The site on pyridoxamine 5'-phosphate oxidase from Pantoea poses a problem of mixed chemistry. Across its helices, strands and loops, greasy side chains lie among polar and charged ones, so a binder must cover nonpolar surface without leaving buried polar groups short of hydrogen bonds. The binder here was a 125-residue nanobody with three variable loops, CDR1 to CDR3, numbered sequentially rather than by an antibody scheme. All structures were modeled, and every effect on binding is a prediction drawn from them.

Target sequence: MAHLPDAHLQAIWQKLTHAVSARSPFTLMQLASVAENAQPKIRTIVLRDFSLAPASLLFTTDVRSAKVQEMRDNPQVSLLGWDAENSFQLRLEGKAGCVDEGELRRTVWQKLRPAAQQLFYSPDSPGEILDDPDALRSGHASASLADPPENFALIRIMIERVESLDVSSEPHQRCEFLLQANGWTGRWLVP

Starting nanobody: DVQLVESGGGLVQPGGSLRLSCAASGRTEIIYIMGWFRQAPGKAREFVVAINLFGLTVDAVSLEGRFTISRDNAKNTVYLQINSLRPEDTAVYYCASLPSRWWLLFRDPKNLDYWGQGTLVTVSS

In silico complex, binder last:
């Protein structure tokens, strides 16, 4: 069986790298987590950074959100990205965990827009029941502080499987990359 | 404990090309990301481009792809190819490095541990 060229996975890594520094369809990815009783949960996250060795990505969220507890109880997650212009789907699978590294956490916090920072100072927890939209309290004037608040969570996903589906032309191309002891192993899949 | 030495700067005409080099020595095993910043007279130091150990690159969008970085891991050296040079590219170009794998840390000059001395690029007719 022919081995996929390393260039294909490298191109996927470059797409993720581009997504953290410029506008990209992969800057906004859908994250699936597993709740109690194996219930699937999904929401959009913003990709904040990506690194290799090991392959991992970062996103930010509120400690009070259900996804944080879900990932603590079951770290297995899946991510989906769709590039409509190029008809290209990316799937990532791996394990999530909180990051405690102060310099990284502080730098990510400082790069957030002030409006995004203010969300972490809301007295209301994400997902809390609200009588109507006008009852929502906005963040406080402390959004420019250098240190992130206690509600700010930085999450790292350690990537273990990558799948791409290119349907921009025929034949459609679907491939899989699995992390193994000696690196990544790739193969073609039926689309 | 990491030293960075730039070379290749000089005077060049508009539309020309130039290749800068940055050689790392010392504890090079801790270097993951290397890259370039520049500082024009009277301006703040600005990010240009960076490359990691695996050949992945990030560049400043405003530079319109005229700046290409490459890396020779065996020589611990990065190269910056600058094409279609314009007078506004006149600046001191600095090589920098960081032991972190995270692009967000590299792009903020406050986080960078290691800097070269700089090499001057002058673009004039």

Each variant was compared with the parent sequence, the best design up to that point. Changed residues always belong to the binder.

## Arg101Thr

Arg101 in CDR3 lay against target Ser51 and hydrogen-bonded to it through the backbone. Threonine was predicted to be neutral and was not adopted. It also bonded to Ser51, which may have sufficed, although binder Tyr32 lost its bond to the backbone of target Leu52.

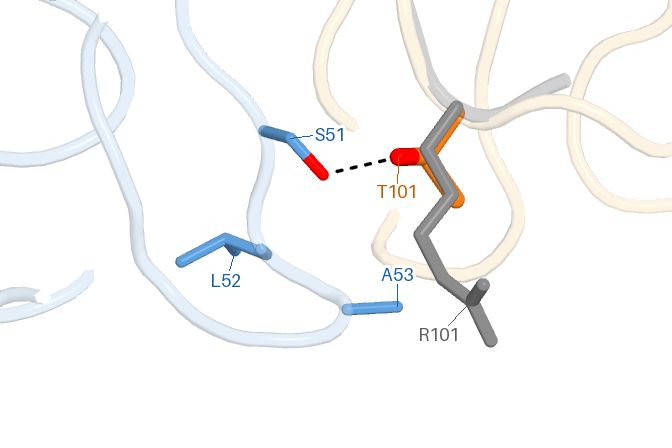
Arg101Thr beside target Ser51, Leu52 and Ala53, with the old side chain gray, the new one orange and target residues blue. Only one of the repeated predictions is pictured each time, with dashes for its possible hydrogen bonds; the text goes by what most predictions agree on, which may be fewer bonds.

## Trp102Phe

Trp102 in CDR3 nestled among target Asp49, Phe50, Ser51, Ser56, Leu58, Leu104 and Arg156. Phenylalanine was computed to be strongly unfavorable. It reached only the leucines, suggesting that a single ring was too small to span the surface covered by the indole.

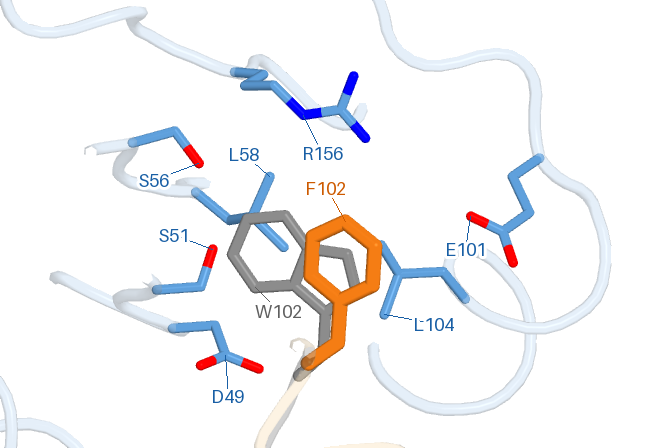
Trp102Phe with target residues including Asp49, Leu58, Leu104 and Arg156.

## Arg101Thr + Trp102Ile

This variant replaced both the arginine at target Ser51 and the tryptophan lying across the target's strands. It came out far behind in the prediction and could not be placed reliably on the target. Because Arg101Thr alone had been neutral, loss of the indole was the likelier cause.

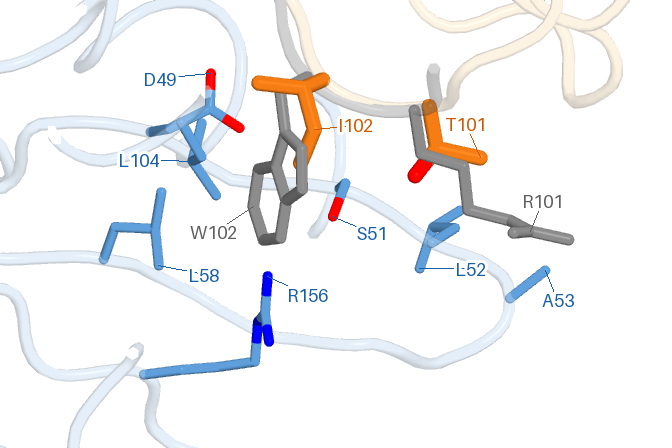
Arg101Thr + Trp102Ile near target Asp49, Ser51, Leu58 and Leu104.

## Leu56Phe

Leu56 in CDR2 touched target Trp13, Gln14 and Thr17 on a helix, along with Leu52. Phenylalanine was expected to reduce affinity. The ring traded Thr17 for Gln10, and the backbone bonds from binder Phe54 to target Gln10 and binder Thr57 to target Gln14 disappeared. The extra bulk probably displaced the loop.

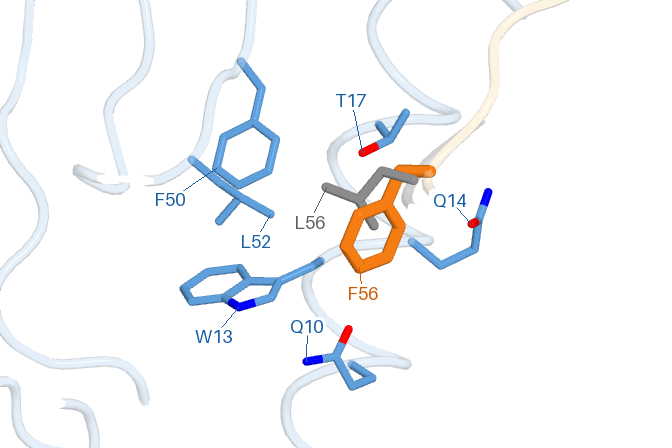
Leu56Phe among target Gln10, Trp13, Gln14, Thr17 and Leu52.

## Trp103Asn

Trp103 in CDR3 rested against target Thr17 and Asp49 and hydrogen-bonded to Asp49 and the Phe50 backbone. The change to asparagine was predicted to be deleterious. It preserved those bonds and added another to Asp49, but lost the packing. Polar contacts apparently could not replace the ring's broad surface.

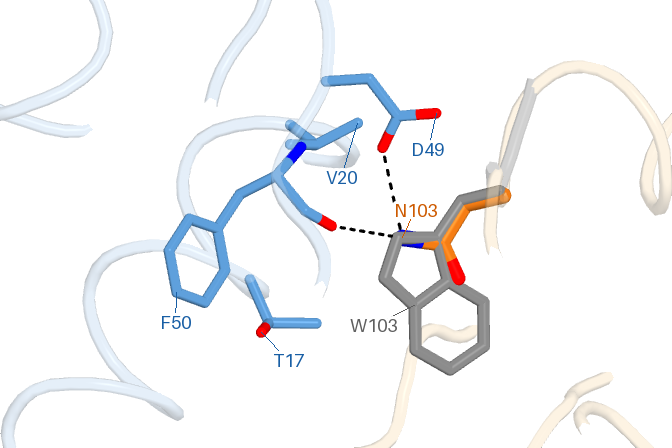
Trp103Asn with target Thr17, Val20, Asp49 and Phe50.

## Phe54Tyr + Trp103Thr

Phe54 in CDR2 covered target Leu52 and Ala53 and made a backbone bond to Gln10, while Trp103 bridged target Thr17 and Asp49. Together the changes were computed to be highly unfavorable, and no dependable binding geometry emerged. Removing the indole plausibly contributed, but the added hydroxyl's effect could not be separated.

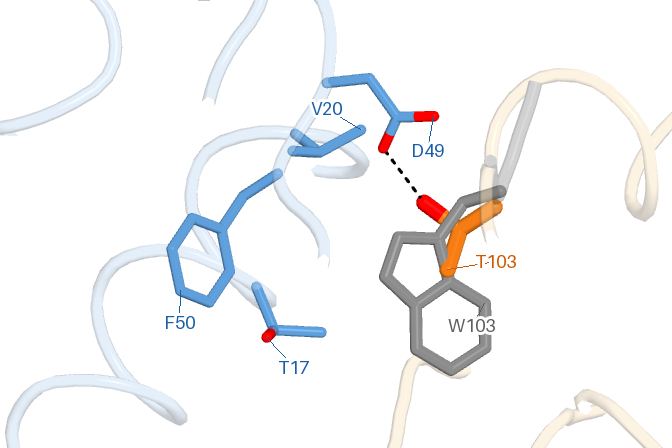
The Trp103Thr change with target Thr17, Val20, Asp49 and Phe50.

## Phe54Asn

Here a small amide replaced the ring over target Leu52 and Ala53. The variant came out behind in the prediction. Asn54 kept the Gln10 bond and Leu52 contact but missed Ala53, perhaps for lack of reach. Binder Tyr32 also lost its bond to target Leu52, and binder Trp103 its packing against target Asp49.

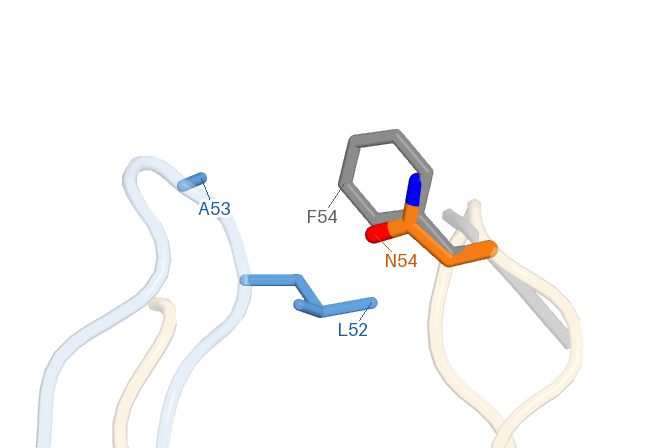
Phe54Asn beside target Leu52 and Ala53.

## Phe54Leu

Leucine offered an aliphatic substitute for the same ring at target Leu52 and Ala53. It was expected to reduce affinity sharply. Like asparagine, it retained Gln10 and Leu52 but not Ala53, so hydrophobicity alone seemed insufficient. The contacts did not explain why it fared worse than asparagine.

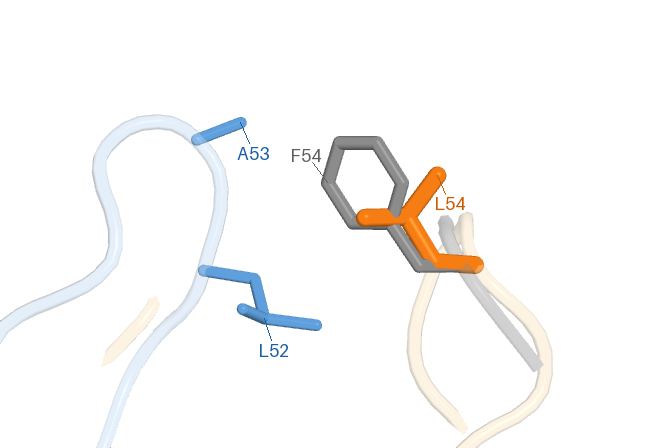
Phe54Leu next to target Leu52 and Ala53.

## Leu56Lys

This change put a positive charge where leucine had met target Trp13, Gln14, Thr17 and Leu52. It was predicted to be severely deleterious, and the binder's placement became uncertain. Burying an amine among these uncharged residues would probably be costly.

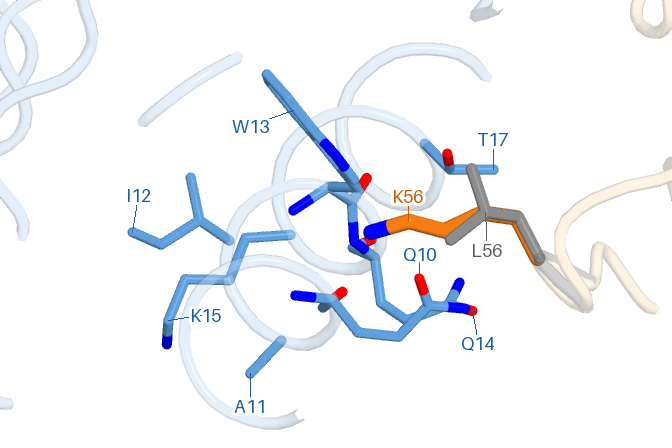
Leu56Lys laid onto the parent's pose, near target Gln10, Trp13, Gln14 and Thr17.

## Leu56Trp + Leu105Tyr

Aromatics replaced both Leu56, beside target Trp13, and Leu105 in CDR3, which touched target Leu104 and Thr107 on another helix. The pair fell far behind in the prediction, with no trustworthy model of the complex. Crowding at position 56 would fit the phenylalanine result, but neither change was tested alone.

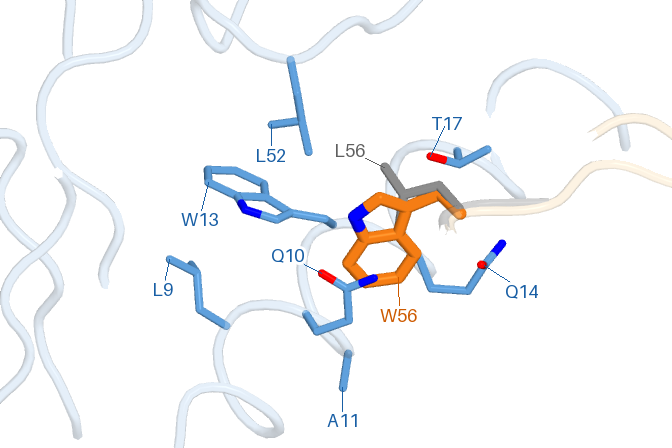
Leu56Trp laid onto the parent's pose, near target Trp13, Gln14, Thr17 and Leu52.

## Trp102His + Trp103Ile

Both tryptophans flanking target Asp49 and Phe50 gave way to smaller residues. The combination was computed to be very unfavorable and yielded no convincing orientation. This agreed with earlier losses on shrinking either residue, though their shares here were unknown.

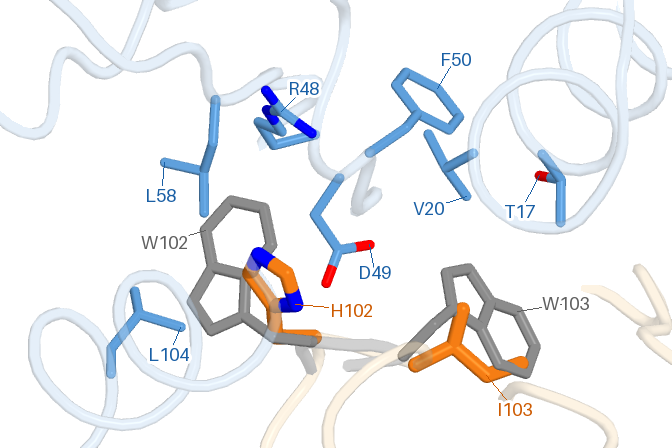
Trp102His + Trp103Ile laid onto the parent's pose, near target Thr17, Asp49, Phe50 and Leu58.

## Arg107Thr

Arg107 in CDR3 only grazed target Ser21. Threonine was predicted to be neutral, and the parent sequence was retained. The new residue brushed target Lys111 instead, so neither side chain appeared to contribute much.

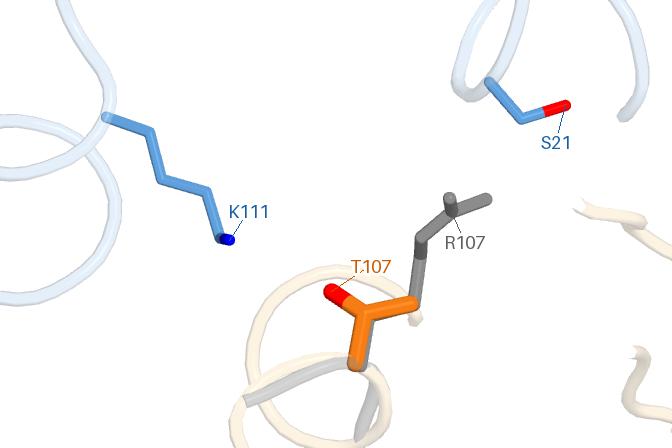
Arg107Thr with target Ser21 and Lys111.

## Phe54Val

A short, branched side chain replaced the ring covering target Leu52 and Ala53. A large drop in affinity was expected. Val54 kept only the backbone bond to Gln10, and the Tyr32 bond and Trp103 packing lost with asparagine were again absent. Valine was probably too short to cover this target loop.

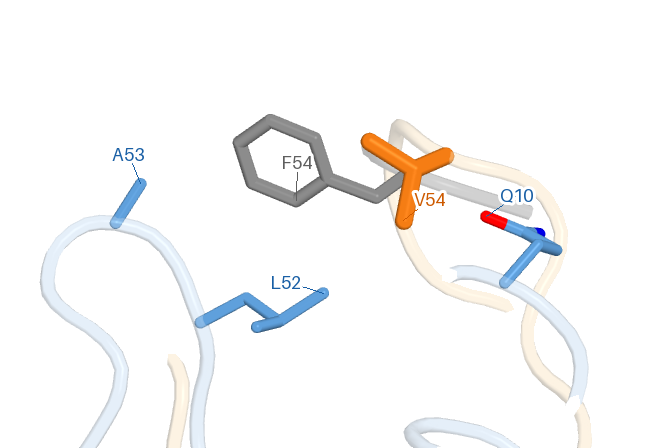
Phe54Val with target Gln10, Leu52 and Ala53.

## Tyr32Arg + Asp59Leu

Tyr32 in CDR1 hydrogen-bonded to the backbone of target Leu52, whereas Asp59 in CDR2 had no persistent target contact. The pair was predicted to be beneficial, and this variant became the parent sequence. Arg32 made no lasting contact, Leu59 just reached target Ser21, and binder Val58 loosened its contact with that serine. These contacts did not explain the gain, and neither change could be credited alone.

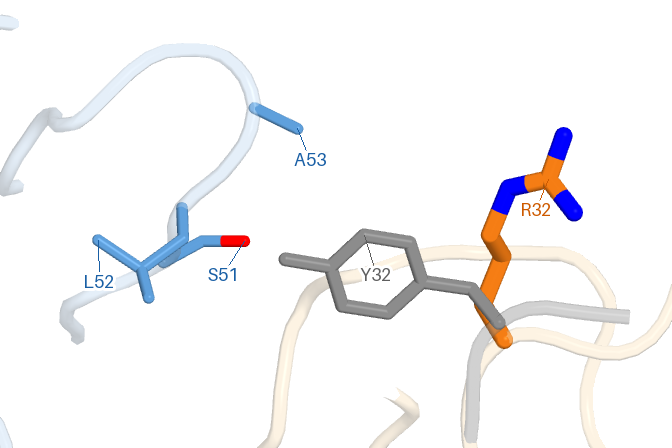
The Tyr32Arg change near target Ser51, Leu52 and Ala53.

## Val58Leu

In the new parent sequence, Val58 in CDR2 only skimmed target Thr17 and Ser21. Leucine was expected to enhance affinity and was carried forward. It settled against both residues, and binder Leu59 gained a backbone hydrogen bond to Ser21. The additional carbon probably closed a gap and seated the loop along the helix.

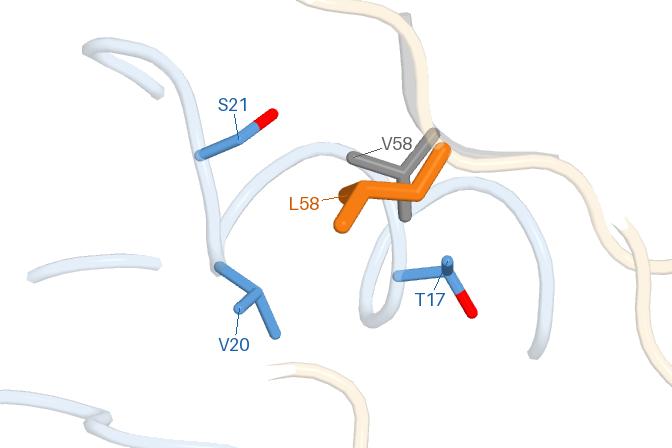
Val58Leu beside target Thr17, Val20 and Ser21.

## Arg101Gln

In this parent sequence, Arg101 lay against target Ser51 and Pro54 and hydrogen-bonded to Ser51, Ser56 and the Pro54 backbone, close to the like charge of target Arg156. Glutamine was computed to be unfavorable. It engaged only Ser51, and binder Trp102 lost contact with target Ser56. The wider network apparently outweighed any repulsion. Arginine had lacked that network in the starting design, which may explain why threonine was tolerated there.

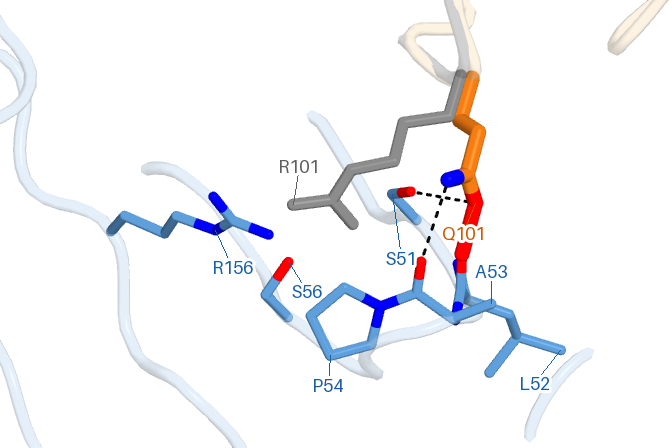
Arg101Gln with target Ser51, Pro54, Ser56 and Arg156.

## The resulting design

The best design carried Tyr32Arg + Val58Leu + Asp59Leu. It came out ahead of the starting nanobody in the prediction, with a confidently modeled interface.

Final sequence: DVQLVESGGGLVQPGGSLRLSCAASGRTEIIRIMGWFRQAPGKAREFVVAINLFGLTLLAVSLEGRFTISRDNAKNTVYLQINSLRPEDTAVYYCASLPSRWWLLFRDPKNLDYWGQGTLVTVSS

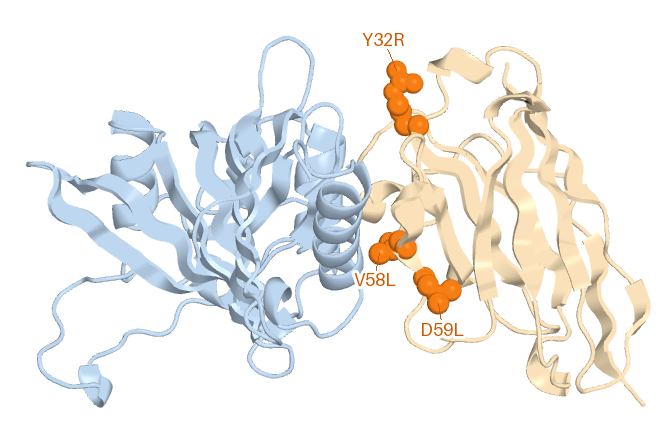
The final complex, with the target pale blue, the binder pale orange and side chains that differ from the start as orange spheres.

## What the target wants

In CDR3, the predictions favored tryptophan at both 102 and 103, one spanning the target's strands toward Leu104 and the other combining packing at Thr17 with hydrogen bonds to Asp49 and Phe50. Arginine was preferred at 101 once it reached target Pro54 and Ser56. Binder Leu104 and Leu105 contacted the helix bearing target Thr107 and Val108, but neither was varied alone.

In CDR2, the predictions favored phenylalanine at 54 over target Leu52 and Ala53, a compact leucine at 56 beside target Trp13, and leucine at 58 against target Thr17 and Ser21. Backbone bonds to target Gln10, Gln14 and Ser21 accompanied this arrangement. Arg32 and Leu59 were supported only as a pair.

The predictions argued against shrinking either tryptophan, removing the ring at 54, or adding aromatic bulk or positive charge at 56. Extra size was favored where a side chain had fallen just short of the target, and disfavored where it appeared to disturb backbone hydrogen bonds.